# Reshaping an antibody interface with a DJ-1/PfpI family protein

The target is a DJ-1/PfpI family protein from Campylobacterales: MARVCVPLAKGFEEIEAVSLIDVMRRGGIDVVVAGVNEELVTGANGITLKADTDIKYVIADDLDMIVLPGGWDGTYALAENPTVQQLLKEMQAKEKIVGAICAAP

The starting antibody Fv, numbered sequentially along each chain, is: VH: QVQLQQSGAEVMKPGASVKISCKGTGYIFEQFITEWVKQRPGHGLERIGEIDPFDGSTNYNEKFRGKATFTADKSSKTAYMQLSSLTSEDSAVYYCARETENGGYLIYWGQGTSVTVSS VL: DVLMTQTPLSLPVSLGDQASISCRSSQSLDNGNLKSFLEWYLQKPGQSPKLLIYKISKRFSGVPDRFSGSGSGTDFTLKISRVEAEDLGVYYCFQVFNFRHTFGGGTKLEIK

Computed backbone of the complex, before any changes:
Amino acid sequence: MARVCVPLAKGFEEIEAVSLIDVMRRGGIDVVVAGVNEELVTGANGITLKADTDIKYVIADDLDMIVLPGGWDGTYALAENPTVQQLLKEMQAKEKIVGAICAAP
Amino acid sequence: QVQLQQSGAEVMKPGASVKISCKGTGYIFEQFITEWVKQRPGHGLERIGEIDPFDGSTNYNEKFRGKATFTADKSSKTAYMQLSSLTSEDSAVYYCARETENGGYLIYWGQGTSVTVSS
Amino acid sequence: DVLMTQTPLSLPVSLGDQASISCRSSQSLDNGNLKSFLEWYLQKPGQSPKLLIYKISKRFSGVPDRFSGSGSGTDFTLKISRVEAEDLGVYYCFQVFNFRHTFGGGTKLEIK
Repeated sequence: MARVCVPLAKGFEEIEAVSLIDVMRRGGIDVVVAGVNEELVTGANGITLKADTDIKYVIADDLDMIVLPGGWDGTYALAENPTVQQLLKEMQAKEKIVGAICAAP
Repeated sequence: QVQLQQSGAEVMKPGASVKISCKGTGYIFEQFITEWVKQRPGHGLERIGEIDPFDGSTNYNEKFRGKATFTADKSSKTAYMQLSSLTSEDSAVYYCARETENGGYLIYWGQGTSVTVSS
Repeated sequence: DVLMTQTPLSLPVSLGDQASISCRSSQSLDNGNLKSFLEWYLQKPGQSPKLLIYKISKRFSGVPDRFSGSGSGTDFTLKISRVEAEDLGVYYCFQVFNFRHTFGGGTKLEIK
């Protein structure tokens, strides 16, 4: 079964994140929603999602793909986070899929 | 040479507040989570919660929500825990600990700060 | 929160004995194919806790091979094949299943 991580940081774009999670889960994909040290993550428009786990416990070997949702503040927070950076490097080194949603400007 | 140096012992009156410091050296302070742990005599270790100095986000175990408040100062490389409305049940040794880069292991611990609440 | 129950609370041994410490969680720690991480710490008298085992069974650097961890689901075990005087103290399991990590109640390993 394919497993995809969707990391969330404060300021994420709710429409993009929820659409990714919902559509992939309806397609039978095992989606892991990971917070960055926050169980309850509030998006750019005030909607709060409960993460399944902390990003620090997500291991590249367990994933087929990682997809970053849009949102300027949320994307910036993820890009700067050392734990997220390390996971992305490991995904790339293991030749696994790294994606990003670019619809949010 | 990662070190966590905690503030000294405190003797407090019931109802007061106390603030414990934890200064981290030998690492980039804002890149690592600081955990706080309570140990009452005879009660073992209890996790209070953690703070991410990068963005100030906090996570508290429910028992300590409203009792403990975490802050961090990047310029002084110091994490703080404030305990409010002290009672005798707050008498304990309090540790700070730093998580590893990956996996959340607690390798580096402070020396502990004793708080005594006496009437 | 996930409750961690350790048994026994006290484990008197003679030096050279094998020791076994159990830790049970109130819910499975491997839910959703994310391997839950369970750790073991030793606190010697007058010292801060020290990491022994991480990811259920991996020994931290410098930990003797007489220590081993095992388990899955809700049941986990720390085993010491031959107890030495330096092994005395209180052992804690620690779960990192999600955001609210919890310790077990502790097991005191002591000379009988």

All structures and binding outcomes here are computed predictions, not laboratory measurements.

## Around the VL loops

The first variant, VL p.Phe99Leu + p.Arg100Thr, ranks lower than the start. It removes an aromatic ring and a positive charge from CDR-L3, but neither design can be placed reliably on the target, so contacts offer no explanation.

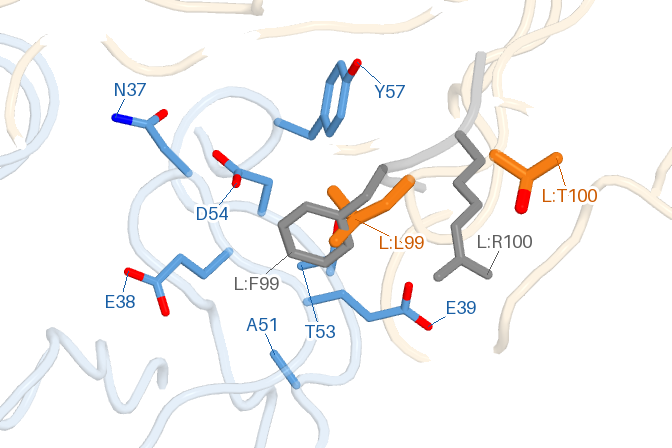
VL p.Phe99Leu + p.Arg100Thr near target Asn37, Glu39 and Asp54, with old side chains gray, new ones orange and target residues blue. Each close-up shows one of several predicted models, with close polar atoms joined by dashes; the text goes by what most predictions agree on, which may be fewer bonds.

On its own, VL p.Phe99Leu is predicted to weaken binding. The pose stays uncertain, but replacing the ring with a smaller, branched side chain appears costly in itself.

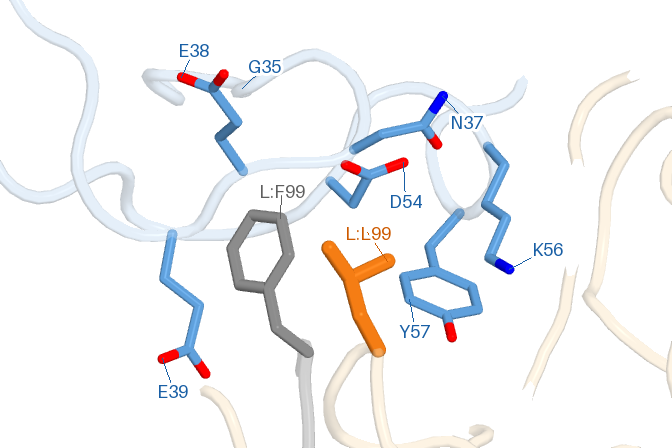
VL p.Phe99Leu near target Gly35, Asn37, Glu38 and Glu39.

VH p.Glu50Pro + VL p.Phe99Thr is less likely to bind, by the model. CDR-H2 trades an acid for a rigid proline while CDR-L3 loses its ring. With no dependable pose, the cause remains open.

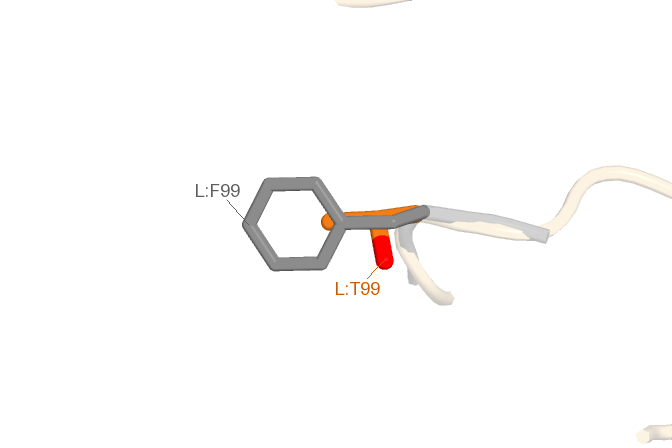
VL p.Phe99Thr, with the old binder overlaid on the new pose and no target residue close enough to draw.

VH p.Asn102Asp + VL p.Phe99Leu is expected to reduce affinity. Contacts are again unresolved, and since the leucine already hurts alone, the new CDR-H3 acid need not be responsible.

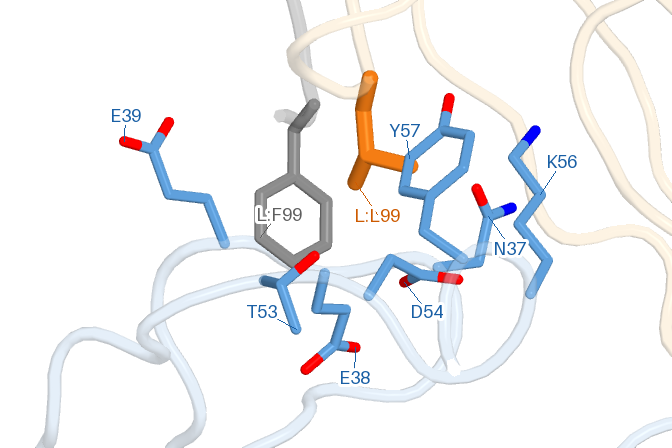
VL p.Phe99Leu near target Asn37, Asp54, Lys56 and Tyr57.

VL p.Asn33Tyr ranks about level with the start. This variant does settle into a pose: the CDR-L1 tyrosine lies against target Asp30, Val31 and Val32 and makes a backbone hydrogen bond to target Arg3. Those contacts bring no clear advantage, so the start remains the current lead.

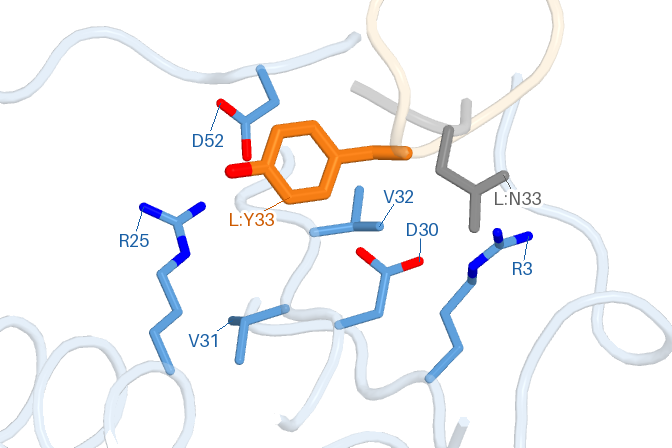
VL p.Asn33Tyr near target Arg3, Asp30 and Val32, with the old binder overlaid on the new pose.

Next door, VL p.Leu34Ile leaves predicted binding essentially unchanged and is not kept. The side chain retains its size and hydrophobicity, and the pose remains unclear.

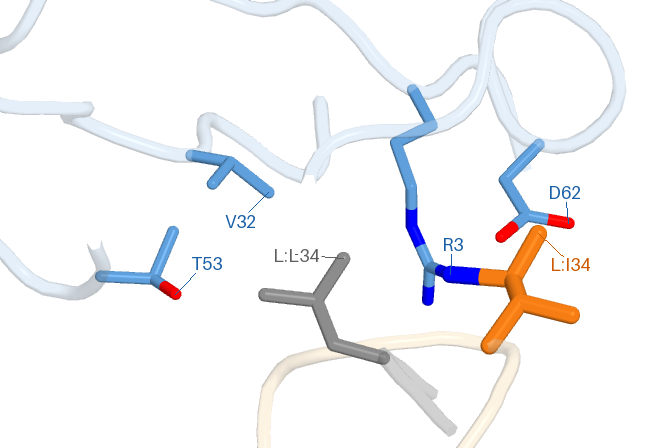
VL p.Leu34Ile near target Arg3, Val32, Thr53 and Asp62.

VL p.His101Pro is predicted to stabilize the complex and becomes the current lead. The antibody now has a defined pose, although the proline only grazes target Tyr57. Proline restricts backbone rotation, so it may work by holding CDR-L3 in a shape that lets its neighbors engage.

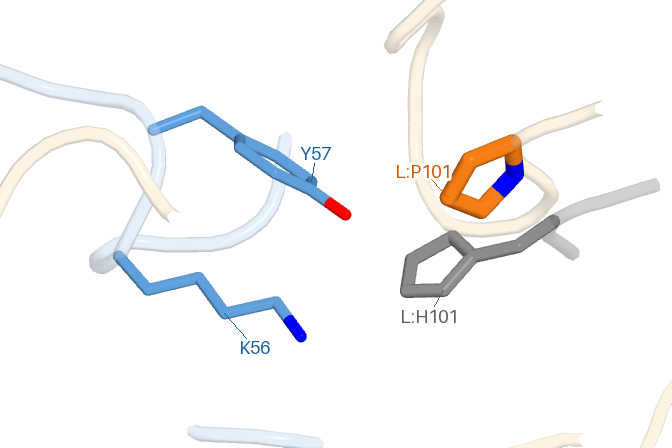
VL p.His101Pro near target Lys56 and Tyr57.

## CDR-H2 and CDR-L3

VH p.Ser57Thr + VL p.Asn98His ranks far below the current lead. Beforehand, the serine hydrogen-bonds to target Asn37 and the asparagine brushes target Tyr57; afterward, no reliable pose remains. Both replacements are bulkier and might crowd the interface, but their effects cannot be separated.

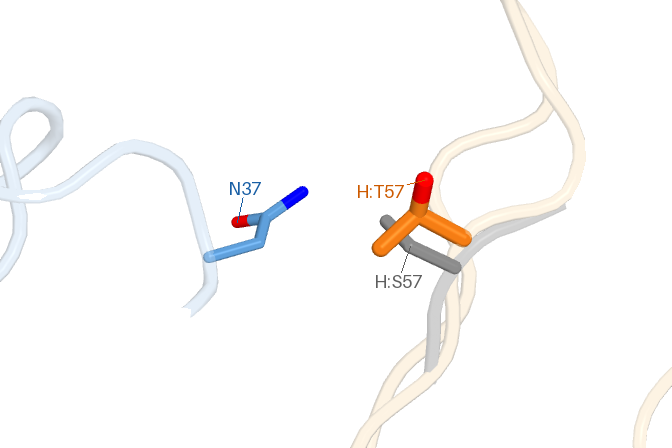
VH p.Ser57Thr near target Asn37.

VL p.Phe99Ala is expected to reduce affinity sharply. In the current lead, the ring nestles against target Asn37, Glu38, Glu39, Ala51, Thr53 and Asp54. Alanine cannot cover that surface, and the pose becomes uncertain. Even polar loops offer carbon atoms to pack against, and a broad, flat ring seems to suit these, consistent with the earlier leucine and threonine variants.

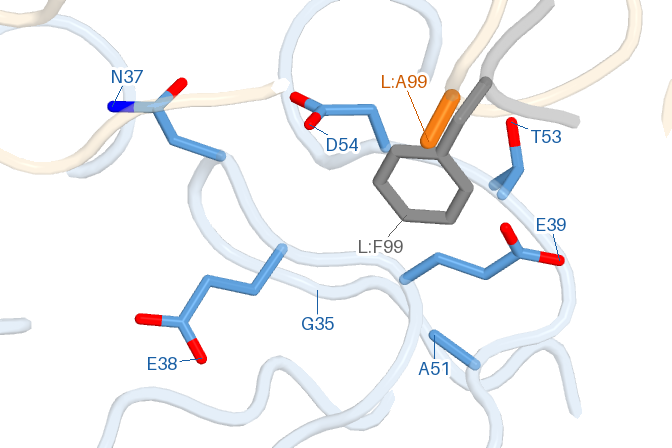
VL p.Phe99Ala near target Asn37, Glu38, Glu39, Ala51, Thr53 and Asp54.

## CDR-H3 and its neighbors

VH p.Glu99Tyr + p.Asn102Lys is about as likely to bind as the current lead, by the model. The tyrosine still rests on target Lys56 and adds packing and a hydrogen bond with target Tyr57. However, target Lys56 loses its salt bridges to VH Glu99 and VH Glu35 and its backbone hydrogen bond to VH Gly103. The new lysine reaches target Glu90 but also approaches the positive target Lys94. Gains and losses plausibly cancel.

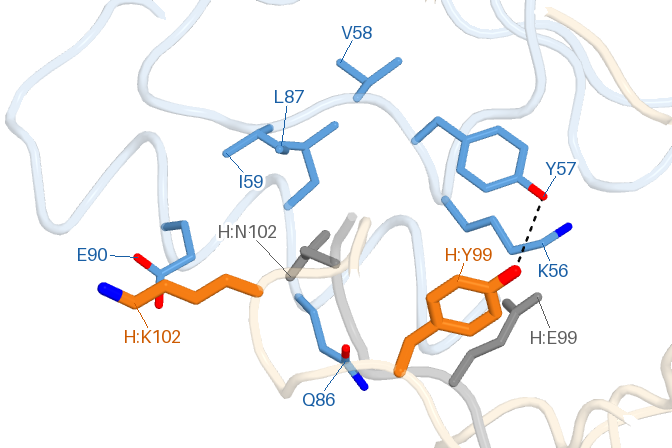
VH p.Glu99Tyr + p.Asn102Lys near target Lys56, Tyr57 and Glu90.

VH p.Asp52Leu + p.Gly104Leu is predicted to destabilize the complex. VH Leu52 cannot reproduce the aspartate's hydrogen bond to target Asn37. VH Leu104 meets target Tyr57, but the backbone hydrogen bonds from VH positions 103 and 104 to target Lys56 disappear. The added hydrophobic contact apparently fails to repay the polar losses.

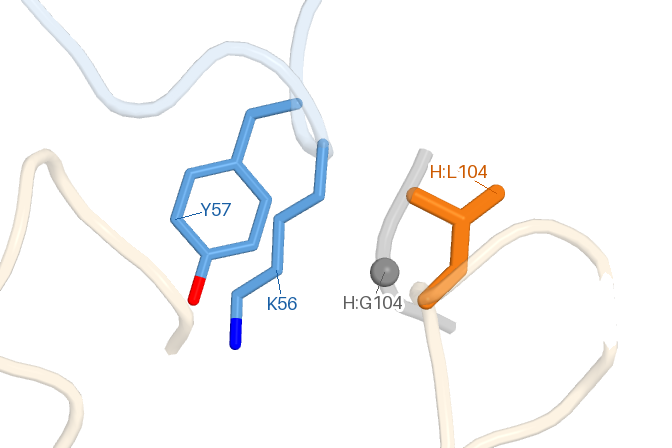
VH p.Gly104Leu near target Lys56 and Tyr57.

With VH p.Glu101Ile + p.Tyr105Ser, expected affinity hardly moves. Where the glutamate only skimmed target Gln86, isoleucine presses against target Thr83 and Gln86, with a backbone hydrogen bond to the former. The serine makes no lasting contact, VL Lys55 leaves target Ile59, and target Lys56 loses its links to VH Glu35 and VH Gly104. These losses may offset the new packing.

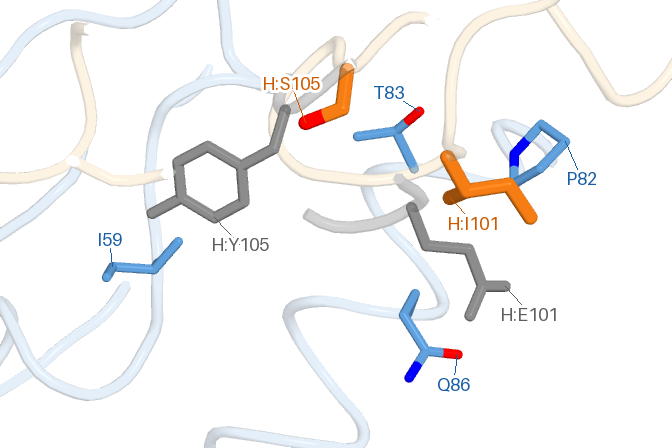
VH p.Glu101Ile + p.Tyr105Ser near target Ile59, Pro82, Thr83 and Gln86.

VH p.Ile33Leu + p.Asn102Arg ranks alongside the current lead, which still carries only VL p.His101Pro. The leucine is as peripheral as the isoleucine it replaces. The arginine turns glancing contacts into packing against target Gln86 and Glu90, forming a salt bridge with the latter. The likely price is that VH Glu35 and VH Gly104 lose their bonds to target Lys56, and VH Asp52 its bond to target Asn37.

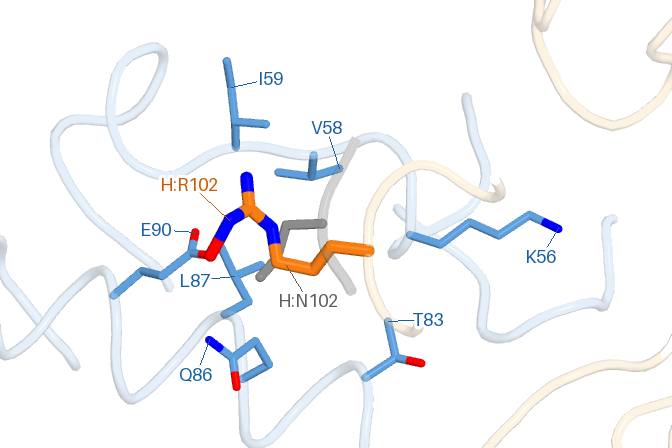
VH p.Asn102Arg near target Gln86, Leu87 and Glu90.

VH p.Glu101Ile + p.Asn102Thr is predicted to strengthen binding greatly and becomes the current lead. Both positions previously made only faint contact. Now the isoleucine sits against target Pro82 and Gln86, with a backbone hydrogen bond to target Thr83, while the threonine lies against target Gln86 and Leu87 and hydrogen-bonds to target Glu90.

These compact, branched side chains seem to fit the target helix without disturbing the bonds around target Lys56. Neither earns sole credit: neither is tested alone, and the same isoleucine brought no net gain with a different partner.

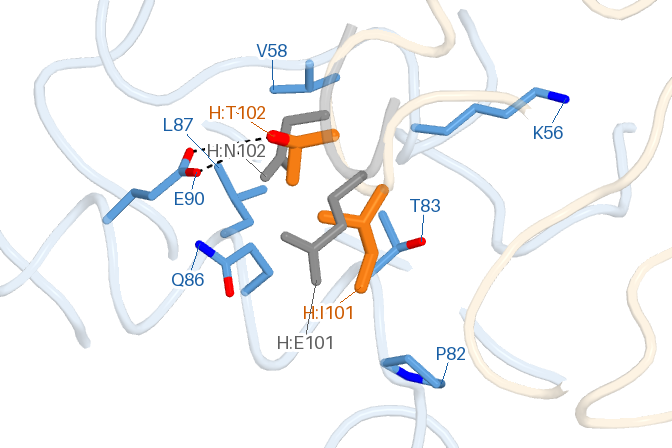
VH p.Glu101Ile + p.Asn102Thr near target Pro82, Thr83, Gln86, Leu87 and Glu90.

## CDR-L1

VL p.Asn33Lys is less likely to bind, by the model, and is dropped. It keeps a backbone hydrogen bond to target Arg3 and gains contact with target Asp52, but loses the backbone bond to target Asp30. It also puts a positive charge near target Arg25, so repulsion may contribute.

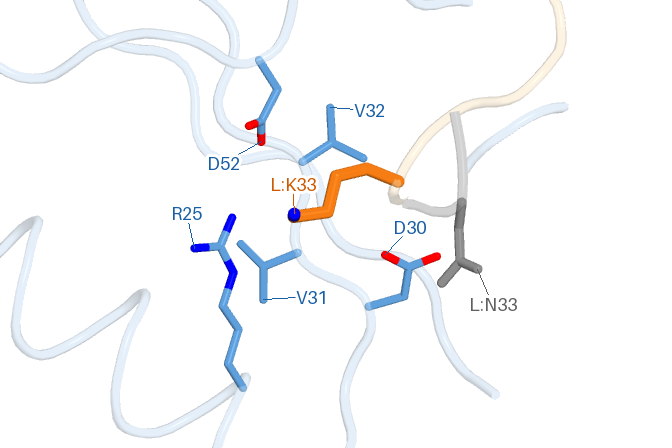
VL p.Asn33Lys near target Arg25, Asp30 and Asp52, with the old binder overlaid on the new pose.

VL p.Asn31Leu + p.Ser36Asn is expected to enhance affinity and is carried forward. VL Asn31 scarcely reached target Asp52, whereas leucine fits against target Val32, Asp52 and Thr53. VL Asn36 hydrogen-bonds to target Asp62, where the shorter serine had no steady partner. Either substitution, or both, could explain the gain.

Elsewhere, VL Leu34 shifts from target Val32 to Arg3, and VH Asp55 gains a hydrogen bond to target Asn37. Target Lys56 loses its backbone bond to VH Gly104 and now lies near the positive VH Arg47, costs that are apparently outweighed.

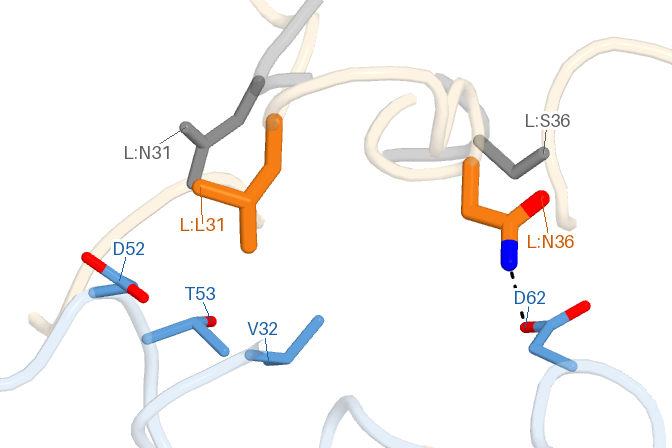
VL p.Asn31Leu + p.Ser36Asn near target Val32, Asp52, Thr53 and Asp62.

## The interface as a whole

The best design overall combines VH p.Glu101Ile + p.Asn102Thr with VL p.Asn31Leu + p.Ser36Asn + p.His101Pro. It ranks far above the start, and its interface is predicted with confidence.

Its sequence is: VH: QVQLQQSGAEVMKPGASVKISCKGTGYIFEQFITEWVKQRPGHGLERIGEIDPFDGSTNYNEKFRGKATFTADKSSKTAYMQLSSLTSEDSAVYYCARETITGGYLIYWGQGTSVTVSS VL: DVLMTQTPLSLPVSLGDQASISCRSSQSLDLGNLKNFLEWYLQKPGQSPKLLIYKISKRFSGVPDRFSGSGSGTDFTLKISRVEAEDLGVYYCFQVFNFRPTFGGGTKLEIK

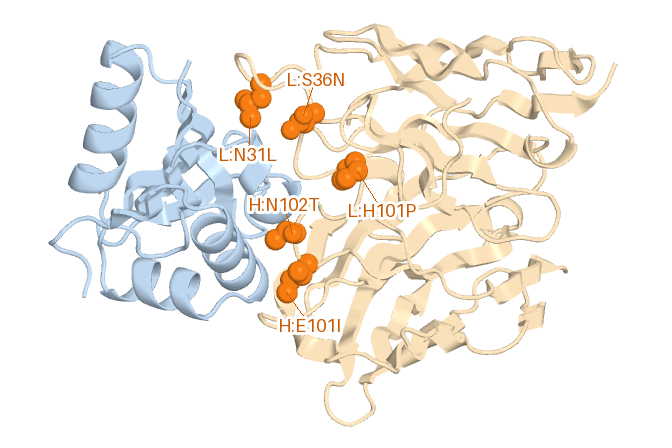
The final complex, with the target pale blue, the binder pale orange and side chains that differ from the start as orange spheres.

In VL, the predictions favor an aromatic ring at position 99 against the target loops around Asn37 and Thr53, and proline at 101, perhaps to shape CDR-L3. They also favor a hydrophobic side chain at VL 31 paired with a hydrogen-bond donor at VL 36 that reaches target Asp62.

In VH, they favor isoleucine at 101 together with threonine at 102 along the target helix from Pro82 to Glu90. The preferred design also keeps a polar center: the acids VH Glu35, Glu50 and Glu99 and the backbone of VH Gly103 hold target Lys56, while VH Asp52, Asp55 and Ser57 hydrogen-bond to target Asn37.

The predictions argue against shrinking VL Phe99, placing a positive charge at VL 33 near target Arg25, or enlarging VH Ser57 and VL Asn98 together. New contacts tend to bring little when they come at the expense of the salt bridges to target Lys56 or the hydrogen bonds to target Asn37.